The starting design is a 76-residue minibinder set against a ubiquitin-like protease family profile domain-containing protein from Phaseolus angularis.

Target sequence: MSQKETYTLCHTLMDSMHWQLMVIISKACKIIWFCSLHRKMKNDLRTMLQGVIGKSRGQLVQILYPKCNQQLDSWKCGFYVMCWIKTIIRAVITDDWNERFKSTSPIPEDTIRQIRQEWTAYLLQRWS

Starting design: EIHINPVTEGKDGNWYMFAFSLKSGEYSLMRFNPKTGKVTVRPISKDEFKKLLAKYGLDAEIIVVLLDKMYKKENQ

A model of the two together, with the target as the first chain:
Amino acid sequence: MSQKETYTLCHTLMDSMHWQLMVIISKACKIIWFCSLHRKMKNDLRTMLQGVIGKSRGQLVQILYPKCNQQLDSWKCGFYVMCWIKTIIRAVITDDWNERFKSTSPIPEDTIRQIRQEWTAYLLQRWS
Amino acid sequence: EIHINPVTEGKDGNWYMFAFSLKSGEYSLMRFNPKTGKVTVRPISKDEFKKLLAKYGLDAEIIVVLLDKMYKKENQ
């Protein structure tokens, strides 16, 4: 109860049609950033998060960039995010993010196919 | 659009996700059944959104402030 991390999984659709996953752990003033193209969070978003989270906590926000699965194409980013969310929820991941997500190999096609079947109508609607 | 997931699977096996539209400023509650692939979406008020976030132990005030700032930036 009191020792369990409370965090929010958040992903966004950028105007460039690239989805990223941001895990916000407000109690620890920490953010975990996942990008299948291994891009870092842009400075203006980092400044906004520092102003919102850091102001209420009086702390600097720490951002971790796990070495996560790297896509080799240009269209699977939403499926990568969904796979990571599924993994985080099913394994109840609350810490050791860099150790838990240190495989840069592309997510296997069978796994992508399964996520696509599960989320196809939803993701297509949101990507249009 | 921004999706927010609680860190738990529901007892019924469904995944619950909140959605916020950067275009309209509207909140939604989404339910995903990973076995069937079925998704249902219903609109909810800002007040209901905050109550649900708090129910799942999320920091509703921080999340709402962040979404508001993102919405204003998108529509400036």
């Amino acid at each position: 109860m009191s020792q369990k991390e409370t965090y929010t999984l958040c992903h966004t659709l950028m105007d460039s049609m690239h989805w990223q996953l941001m895990v916000i752990i407000s109690k620890a003033c920490k953010i975990i950033w996942f990008c299948s193209l291994h891009r870092k969070m842009k400075n203006d978003l980092r400044t906004m998060l520092q102003g919102v989270i850091g102001k209420s906590r009086g702390q600097l926000v720490q951002i971790l960039y796990p070495k996560c699965n790297q896509q080799l194409d240009s269209w699977k980013c939403g499926f990568y995010v969904m796979c990571w969310i599924k993994t985080i929820i099913r394994a109840v991941i609350t810490d050791d993010w860099n150790e838990r997500f240190k495989s840069t190999s592309p997510i296997p096609e069978d796994t992508i196919r399964q996520i696509r079947q599960e989320w196809t109508a939803y993701l297509l609607q949101r990507w249009s | 659009e921004i999706h927010i997931n609680p860190v738990t699977e529901g007892k019924d096996g469904n995944w619950y996700m909140f959605a916020f539209s950067l275009k309209s400023g509207e909140y939604s509650l989404m339910r995903f059944n990973p076995k069937t692939g079925k998704v249902t979406v219903r609109p909810i008020s800002k007040d209901e959104f905050k109550k649900l976030l708090a129910k799942y132990g999320l920091d509703a005030e921080i999340i709402v402030v962040l979404l508001d700032k993102m919405y204003k930036k998108e529509n400036q």

All structures and outcomes here come from computed predictions, not from measured affinities. Residues belong to the binder unless identified as the target's.

The binder's first strand pairs with a target strand, with backbone hydrogen bonds from E1, H3 and N5 to target L13, H11 and L9, respectively. W15, M17, M30 and F32 cover a helical surface that includes target I89, W119 and Y122. On the second helix, V65, L66 and K69 rest against the patch formed by target M48, L49 and V52, while K73 makes a salt bridge with target D44. Each trial modifies the template, meaning the best design so far, and is compared with it.

## Trial 1: F32M and I63D

With F32M and I63D, the design is predicted to bind more weakly. In the template, F32 on the third strand lies against target E118 and W119, and helical I63 against target T8. Losing an aromatic ring or putting a charge at a packed position could each be costly, but the variant cannot be placed reliably.

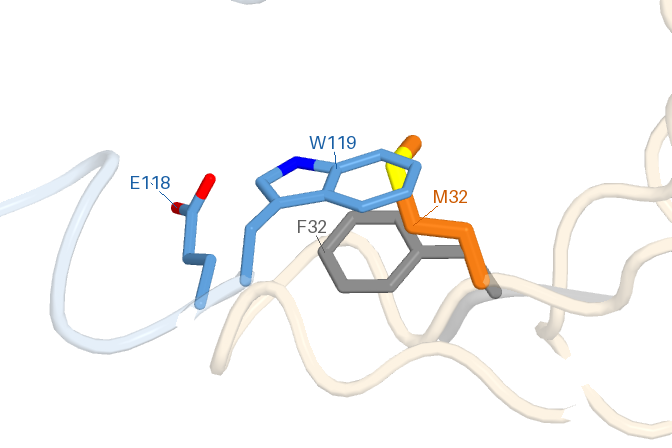
F32M overlaid on the template pose near target E118 and W119, with the old side chain gray, the new one orange and target residues blue. Here and below, any dashes link polar atoms that lie close in one sampled model; the discussion ignores those that don't recur across predictions.

## Trial 2: P6V and I63L

P6V with I63L leaves predicted binding about the same. The pose shifts, and position 6 on the first strand trades a glancing contact with target I89 for equally light ones with target T8, L9 and C10. L63 loses the packing against target T8, which suggests that this contact is dispensable here.

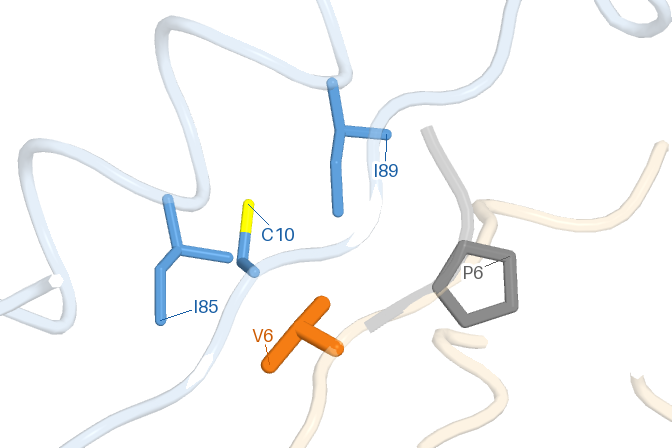
P6V with target C10, I85 and I89, the old binder overlaid on the new pose.

## Trial 3: I4V and K69E

The calculation is indifferent to I4V with K69E. The smaller valine settles against target T8, and E9 gains contact with target I89. On the helix, E69 keeps target M48 but loses target V52, so small gains and losses may cancel.

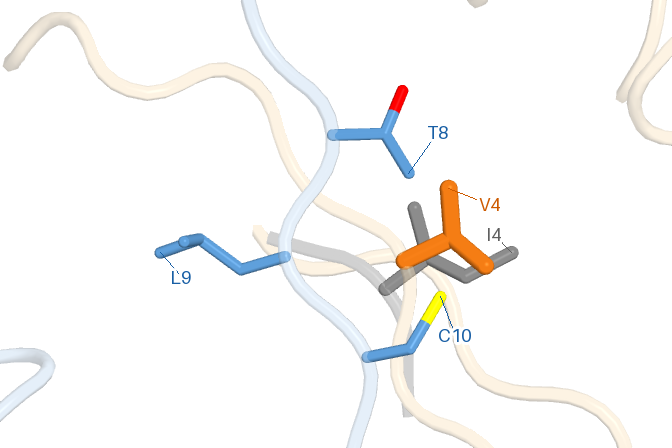
I4V beside target T8, L9 and C10.

## Trial 4: T8W and L66F

The pair T8W and L66F is disfavored by the calculation. Binder T8, on the first strand, has no stable partner, whereas L66 fits against target M48 and L49. A rigid ring may crowd that helical patch, but with no dependable pose the tryptophan could equally be responsible.

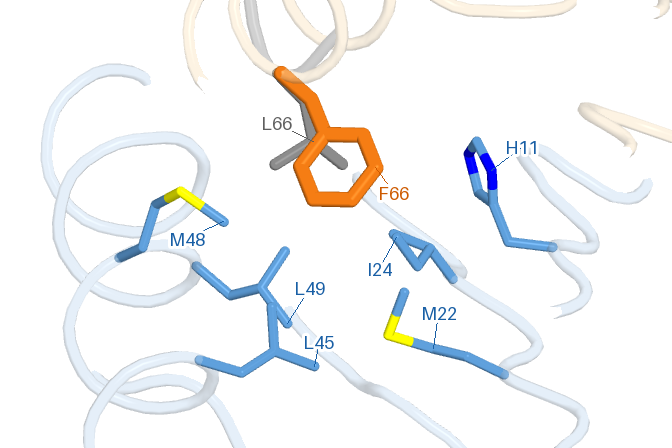
L66F among target H11, M22, I24, L45, M48 and L49.

## Trial 5: L58S and I63L

Combining L58S with I63L makes little difference to the prediction. Loop residue L58 only grazes target T6, Y7 and T8, so serine has little packing to lose and still brushes target Y7. L63 again gives up target T8 without evident cost.

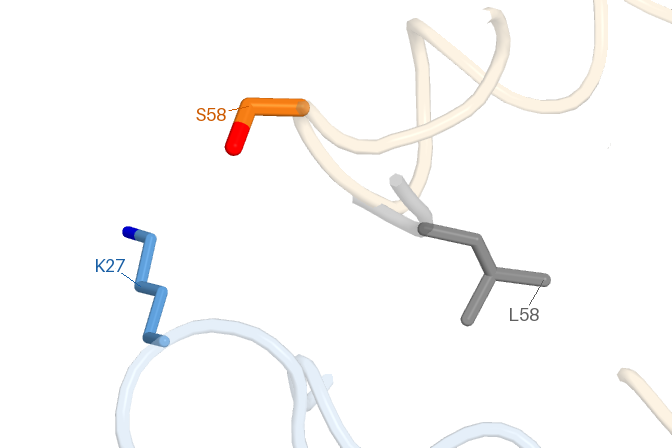
L58S near target K27, the old binder overlaid on the new pose.

## Trial 6: P6Y and M70Y

Weaker binding is predicted for P6Y with M70Y. In the template, P6 lightly touches target I89, and helical M70 skims target M22, L45 and M48. One or both sites may lack room for tyrosine, although the variant's placement is too uncertain to show this.

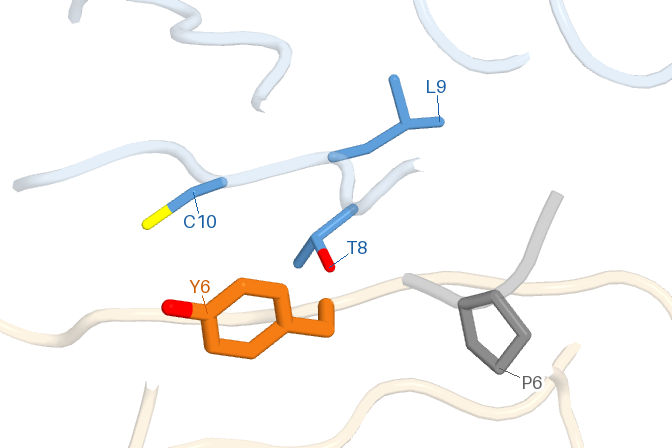
P6Y overlaid on the template pose beside target T8, L9 and C10.

## Trial 7: H3Y and G37K

H3Y and G37K together rank about level with the template. Tyrosine preserves the backbone bond to target H11 and the packing among target H11, W19 and Y122, but loses histidine's hydrogen bond to the last of these. K37 on the fourth strand reaches target Q117, while W15 loses target I89.

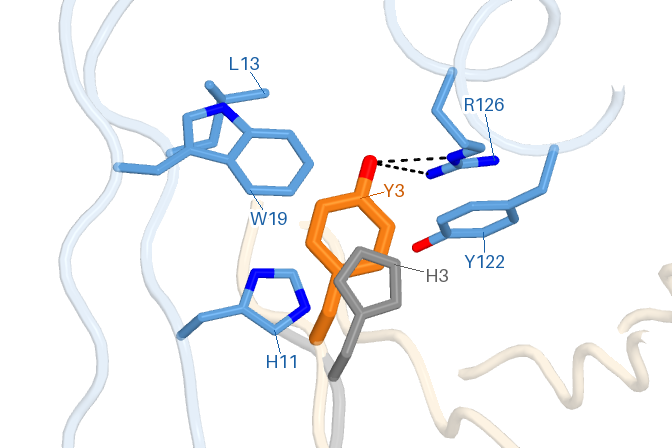
H3Y among target H11, L13, W19, Y122 and R126.

## Trial 8: E1K and K73V

The calculation disfavors E1K with K73V and yields no reliable pose. Both original residues form salt bridges, E1 with target R126 and K73 with target D44. Reversing one charge and removing the other plausibly sacrifices these attractions.

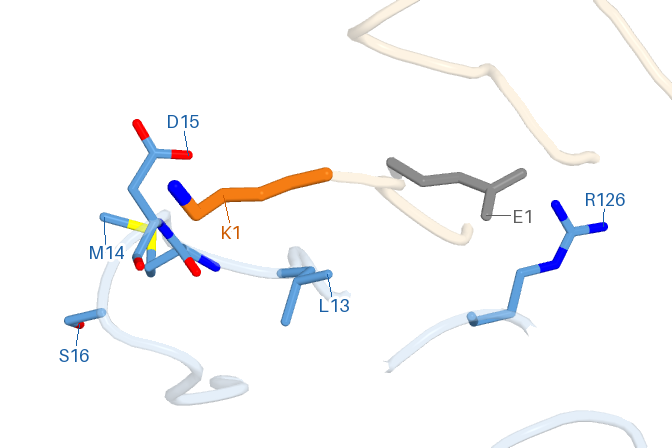
E1K overlaid on the template pose near target L13, M14, D15, S16 and R126.

## Trial 9: A19R and G37K

With A19R and G37K, the design is predicted to bind more tightly. Lysine packs against target Q117, where glycine only grazed target E118, and M17 gains contact with target H11. On the second strand, R19 replaces an alanine with no stable partner and approaches the like charge of target R126, which does not explain a gain. G37K also appeared in the neutral trial 7, so neither substitution can be credited alone. Both enter the template.

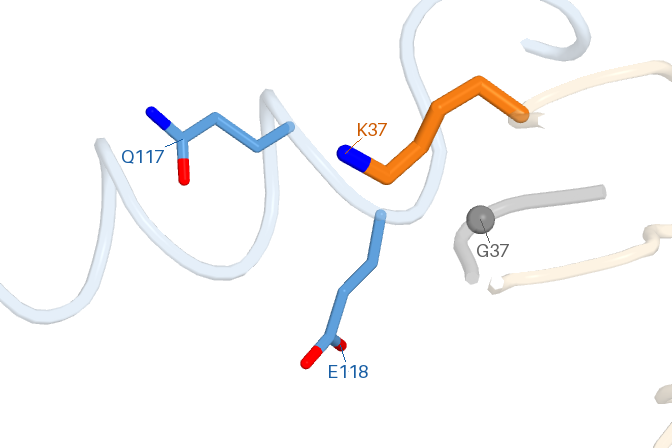
G37K beside target Q117 and E118.

## Trial 10: V39L and I62V

Predicted binding holds steady with V39L and I62V. On the fourth strand, leucine adds target Q125 to the existing contacts with target A121 and Y122, and helical V62 settles against target S26 and I53. Losses elsewhere, including the E1 salt bridge, may offset this packing. Neither substitution is kept.

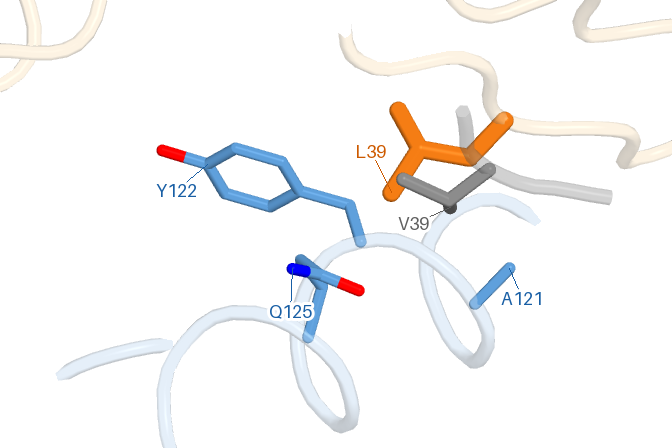
V39L against target A121, Y122 and Q125.

## Trial 11: I2N and V7L

I2N with V7L is expected to bind more weakly. I2, in the N-terminal loop, has only slight contact with target C10 and H11, as V7 does with target I89. These marginal contacts do not explain the result, and no trustworthy pose emerges.

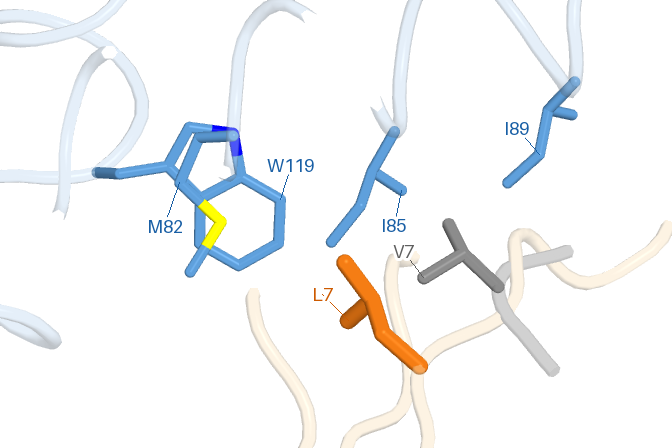
V7L overlaid on the template pose near target M82, I85, I89 and W119.

## Trial 12: M30L and F32W

The third-strand substitutions M30L and F32W are neither favored nor disfavored. L30 still meets target Y122, and W32 retains target E118 and W119 while adding a hydrogen bond to the former's backbone. This surface appears to tolerate replacements that preserve hydrophobic and aromatic character.

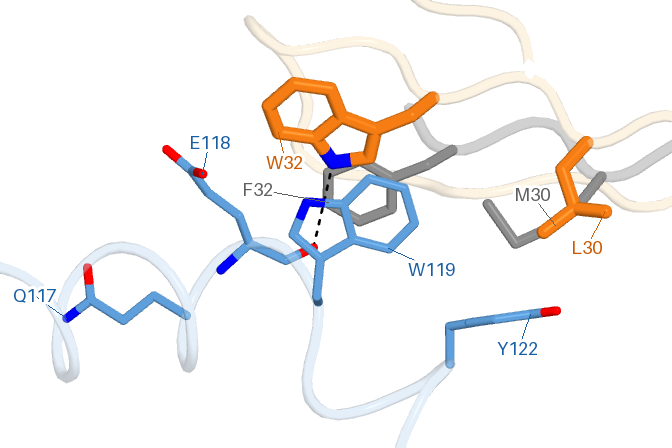
F32W and M30L with target Q117, E118, W119 and Y122.

## Trial 13: I2K and V65N

I2K with V65N is predicted to bind much more tightly. Where I2 made only light contacts, K2 lies along target M14 and forms a salt bridge with target D44, using both its aliphatic stem and its charged tip. N65 touches target V52, as valine did.

The pose also shifts, moving the strand pairing by two residues. The backbone of H3 now bonds to target L13, N5 to target H11 and V7 to target L9. I4 gains target M14, and E1 loses its salt bridge. K2 may stabilize this register, although its effect is not isolated. Both substitutions join the template.

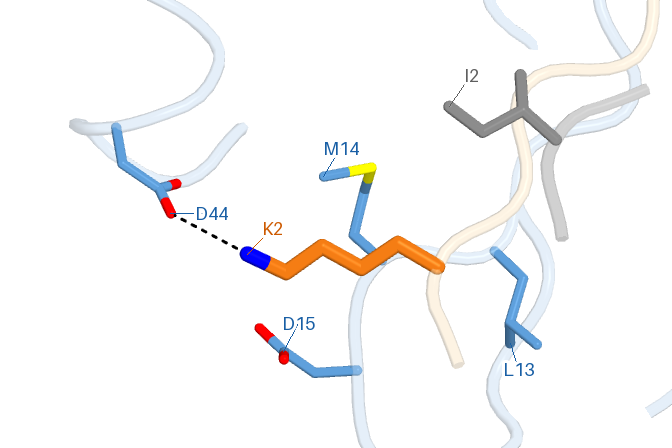
I2K with target L13, M14, D15 and D44, the old binder overlaid on the new pose.

## Trial 14: N5H and P6T

The calculation strongly disfavors N5H with P6T. H5 keeps the backbone bond to target H11 and adds a hydrogen bond to target Y122, but T6 lacks proline's contact with target C10. H3 also loses its backbone bond to target L13 and its packing against target L13 and W19. Loosening this end of the strand probably outweighs the new contacts.

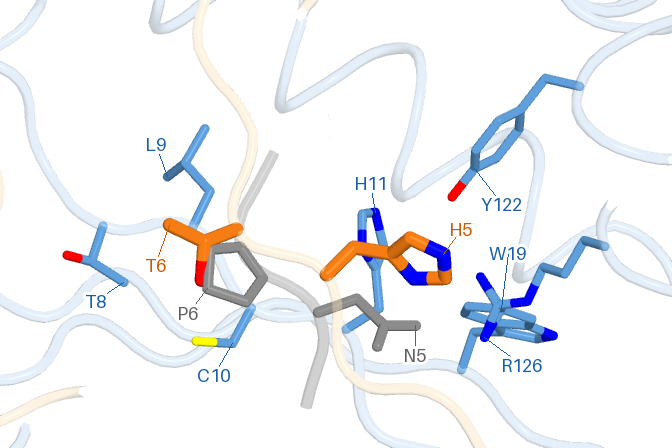
N5H and P6T with target T8, L9, C10, H11, W19, Y122 and R126.

## Trial 15: E1N and N65D

E1N with N65D leaves the prediction essentially unchanged, and the template stays. Position 1 merely brushes target L13 with either side chain, so its charge seems unimportant in this pose. Aspartate, similar in shape to asparagine, maintains the contact with target V52.

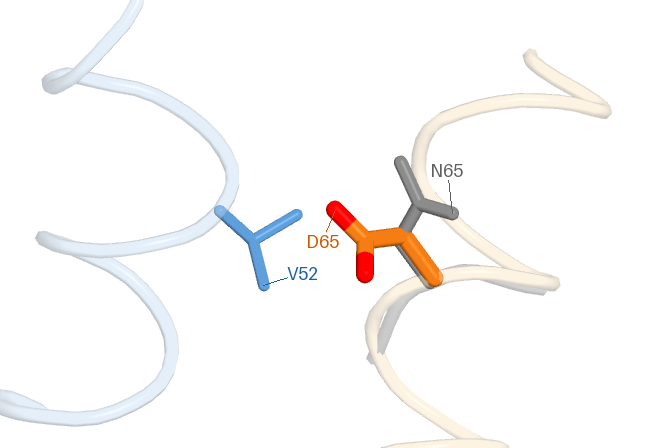
N65D beside target V52.

## Trial 16: N5V and P6H

Much weaker binding is predicted for N5V with P6H. The pose moves, position 5 loses its backbone bond to target H11, and position 6 no longer packs against target T8 and C10. K2 leaves target M14, and H3 leaves target L13. As in trial 14, replacing N5 and P6 together appears to unsettle the strand pairing.

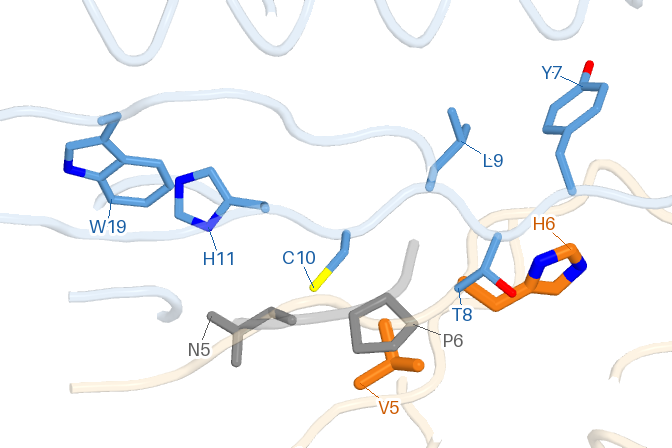
N5V and P6H with target Y7, T8, L9, C10, H11 and W19.

## Trial 17: V7L and Y16F

The combination of V7L and Y16F is heavily disfavored by the calculation. Leucine keeps target I85 and reaches target M82 but forfeits the backbone bond to target L9, while H3, I4 and P6 each lose packing. Position 16, on the second strand, has no stable target contact in either form. The longer leucine may displace the first strand, though an indirect effect of Y16F cannot be excluded.

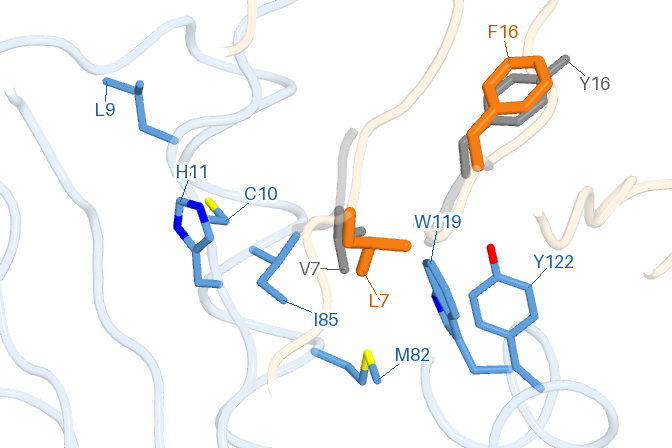
V7L and Y16F with target L9, C10, H11, M82, I85, W119 and Y122.

## Trial 18: I4W and F32Y

With I4W and F32Y, the design is predicted to bind far more weakly. I4 fits against target C10, M14 and M22, whereas tryptophan contacts target H11, L13, M22 and L45. The backbone of H3 now pairs with target M14 and that of N5 with target T12, suggesting that the bulky ring forces a poorer register. Y32 trades packing against target Y122 for packing and a hydrogen bond at target E118, and may also contribute.

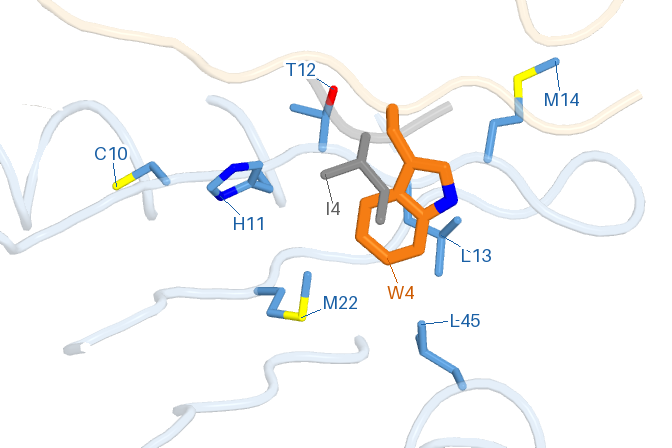
I4W among target C10, H11, T12, L13, M14, M22 and L45.

## The resulting interface

The best design comes from trial 13 and carries I2K, A19R, G37K and V65N. It is predicted to bind much more tightly than the starting design, with a confidently modelled interface.

Final design: EKHINPVTEGKDGNWYMFRFSLKSGEYSLMRFNPKTKKVTVRPISKDEFKKLLAKYGLDAEIIVNLLDKMYKKENQ

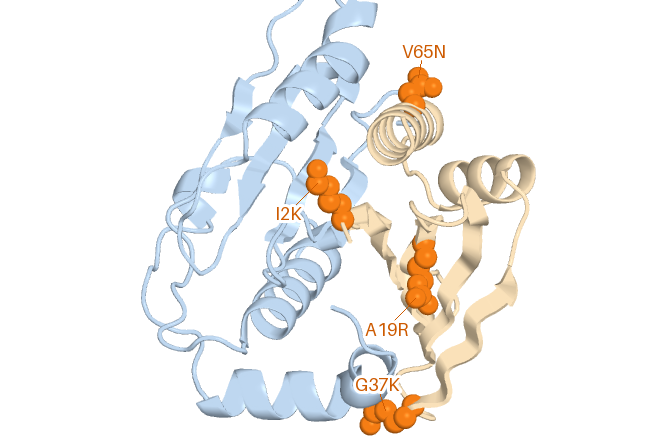
The final complex, with the target pale blue, the binder pale orange and side chains that differ from the start as orange spheres.

The predictions favor a binder strand whose positions 3, 5 and 7 pair with the backbone of target L13, H11 and L9. The preferred side chains are lysine at 2 to reach target D44, histidine at 3 against target W19, a medium aliphatic residue at 4, asparagine and proline at 5 and 6, and a compact valine at 7.

Hydrophobic packing surrounds this strand. W15, M17, M30 and an aromatic residue at 32 cover the surface around target I85, W119 and Y122, while I62, L66 and M70 meet the helix bearing target M48 and V52. K73 offers another positive charge to target D44, and positions 1 and 65 tolerate the polar exchanges tried.

Because substitutions come in pairs, individual liabilities remain inferences. The calculations argue against large aromatic residues at 4, 6 and 66, leucine at 7, and above all any change that adds side-chain contacts at the expense of the favored strand pairing.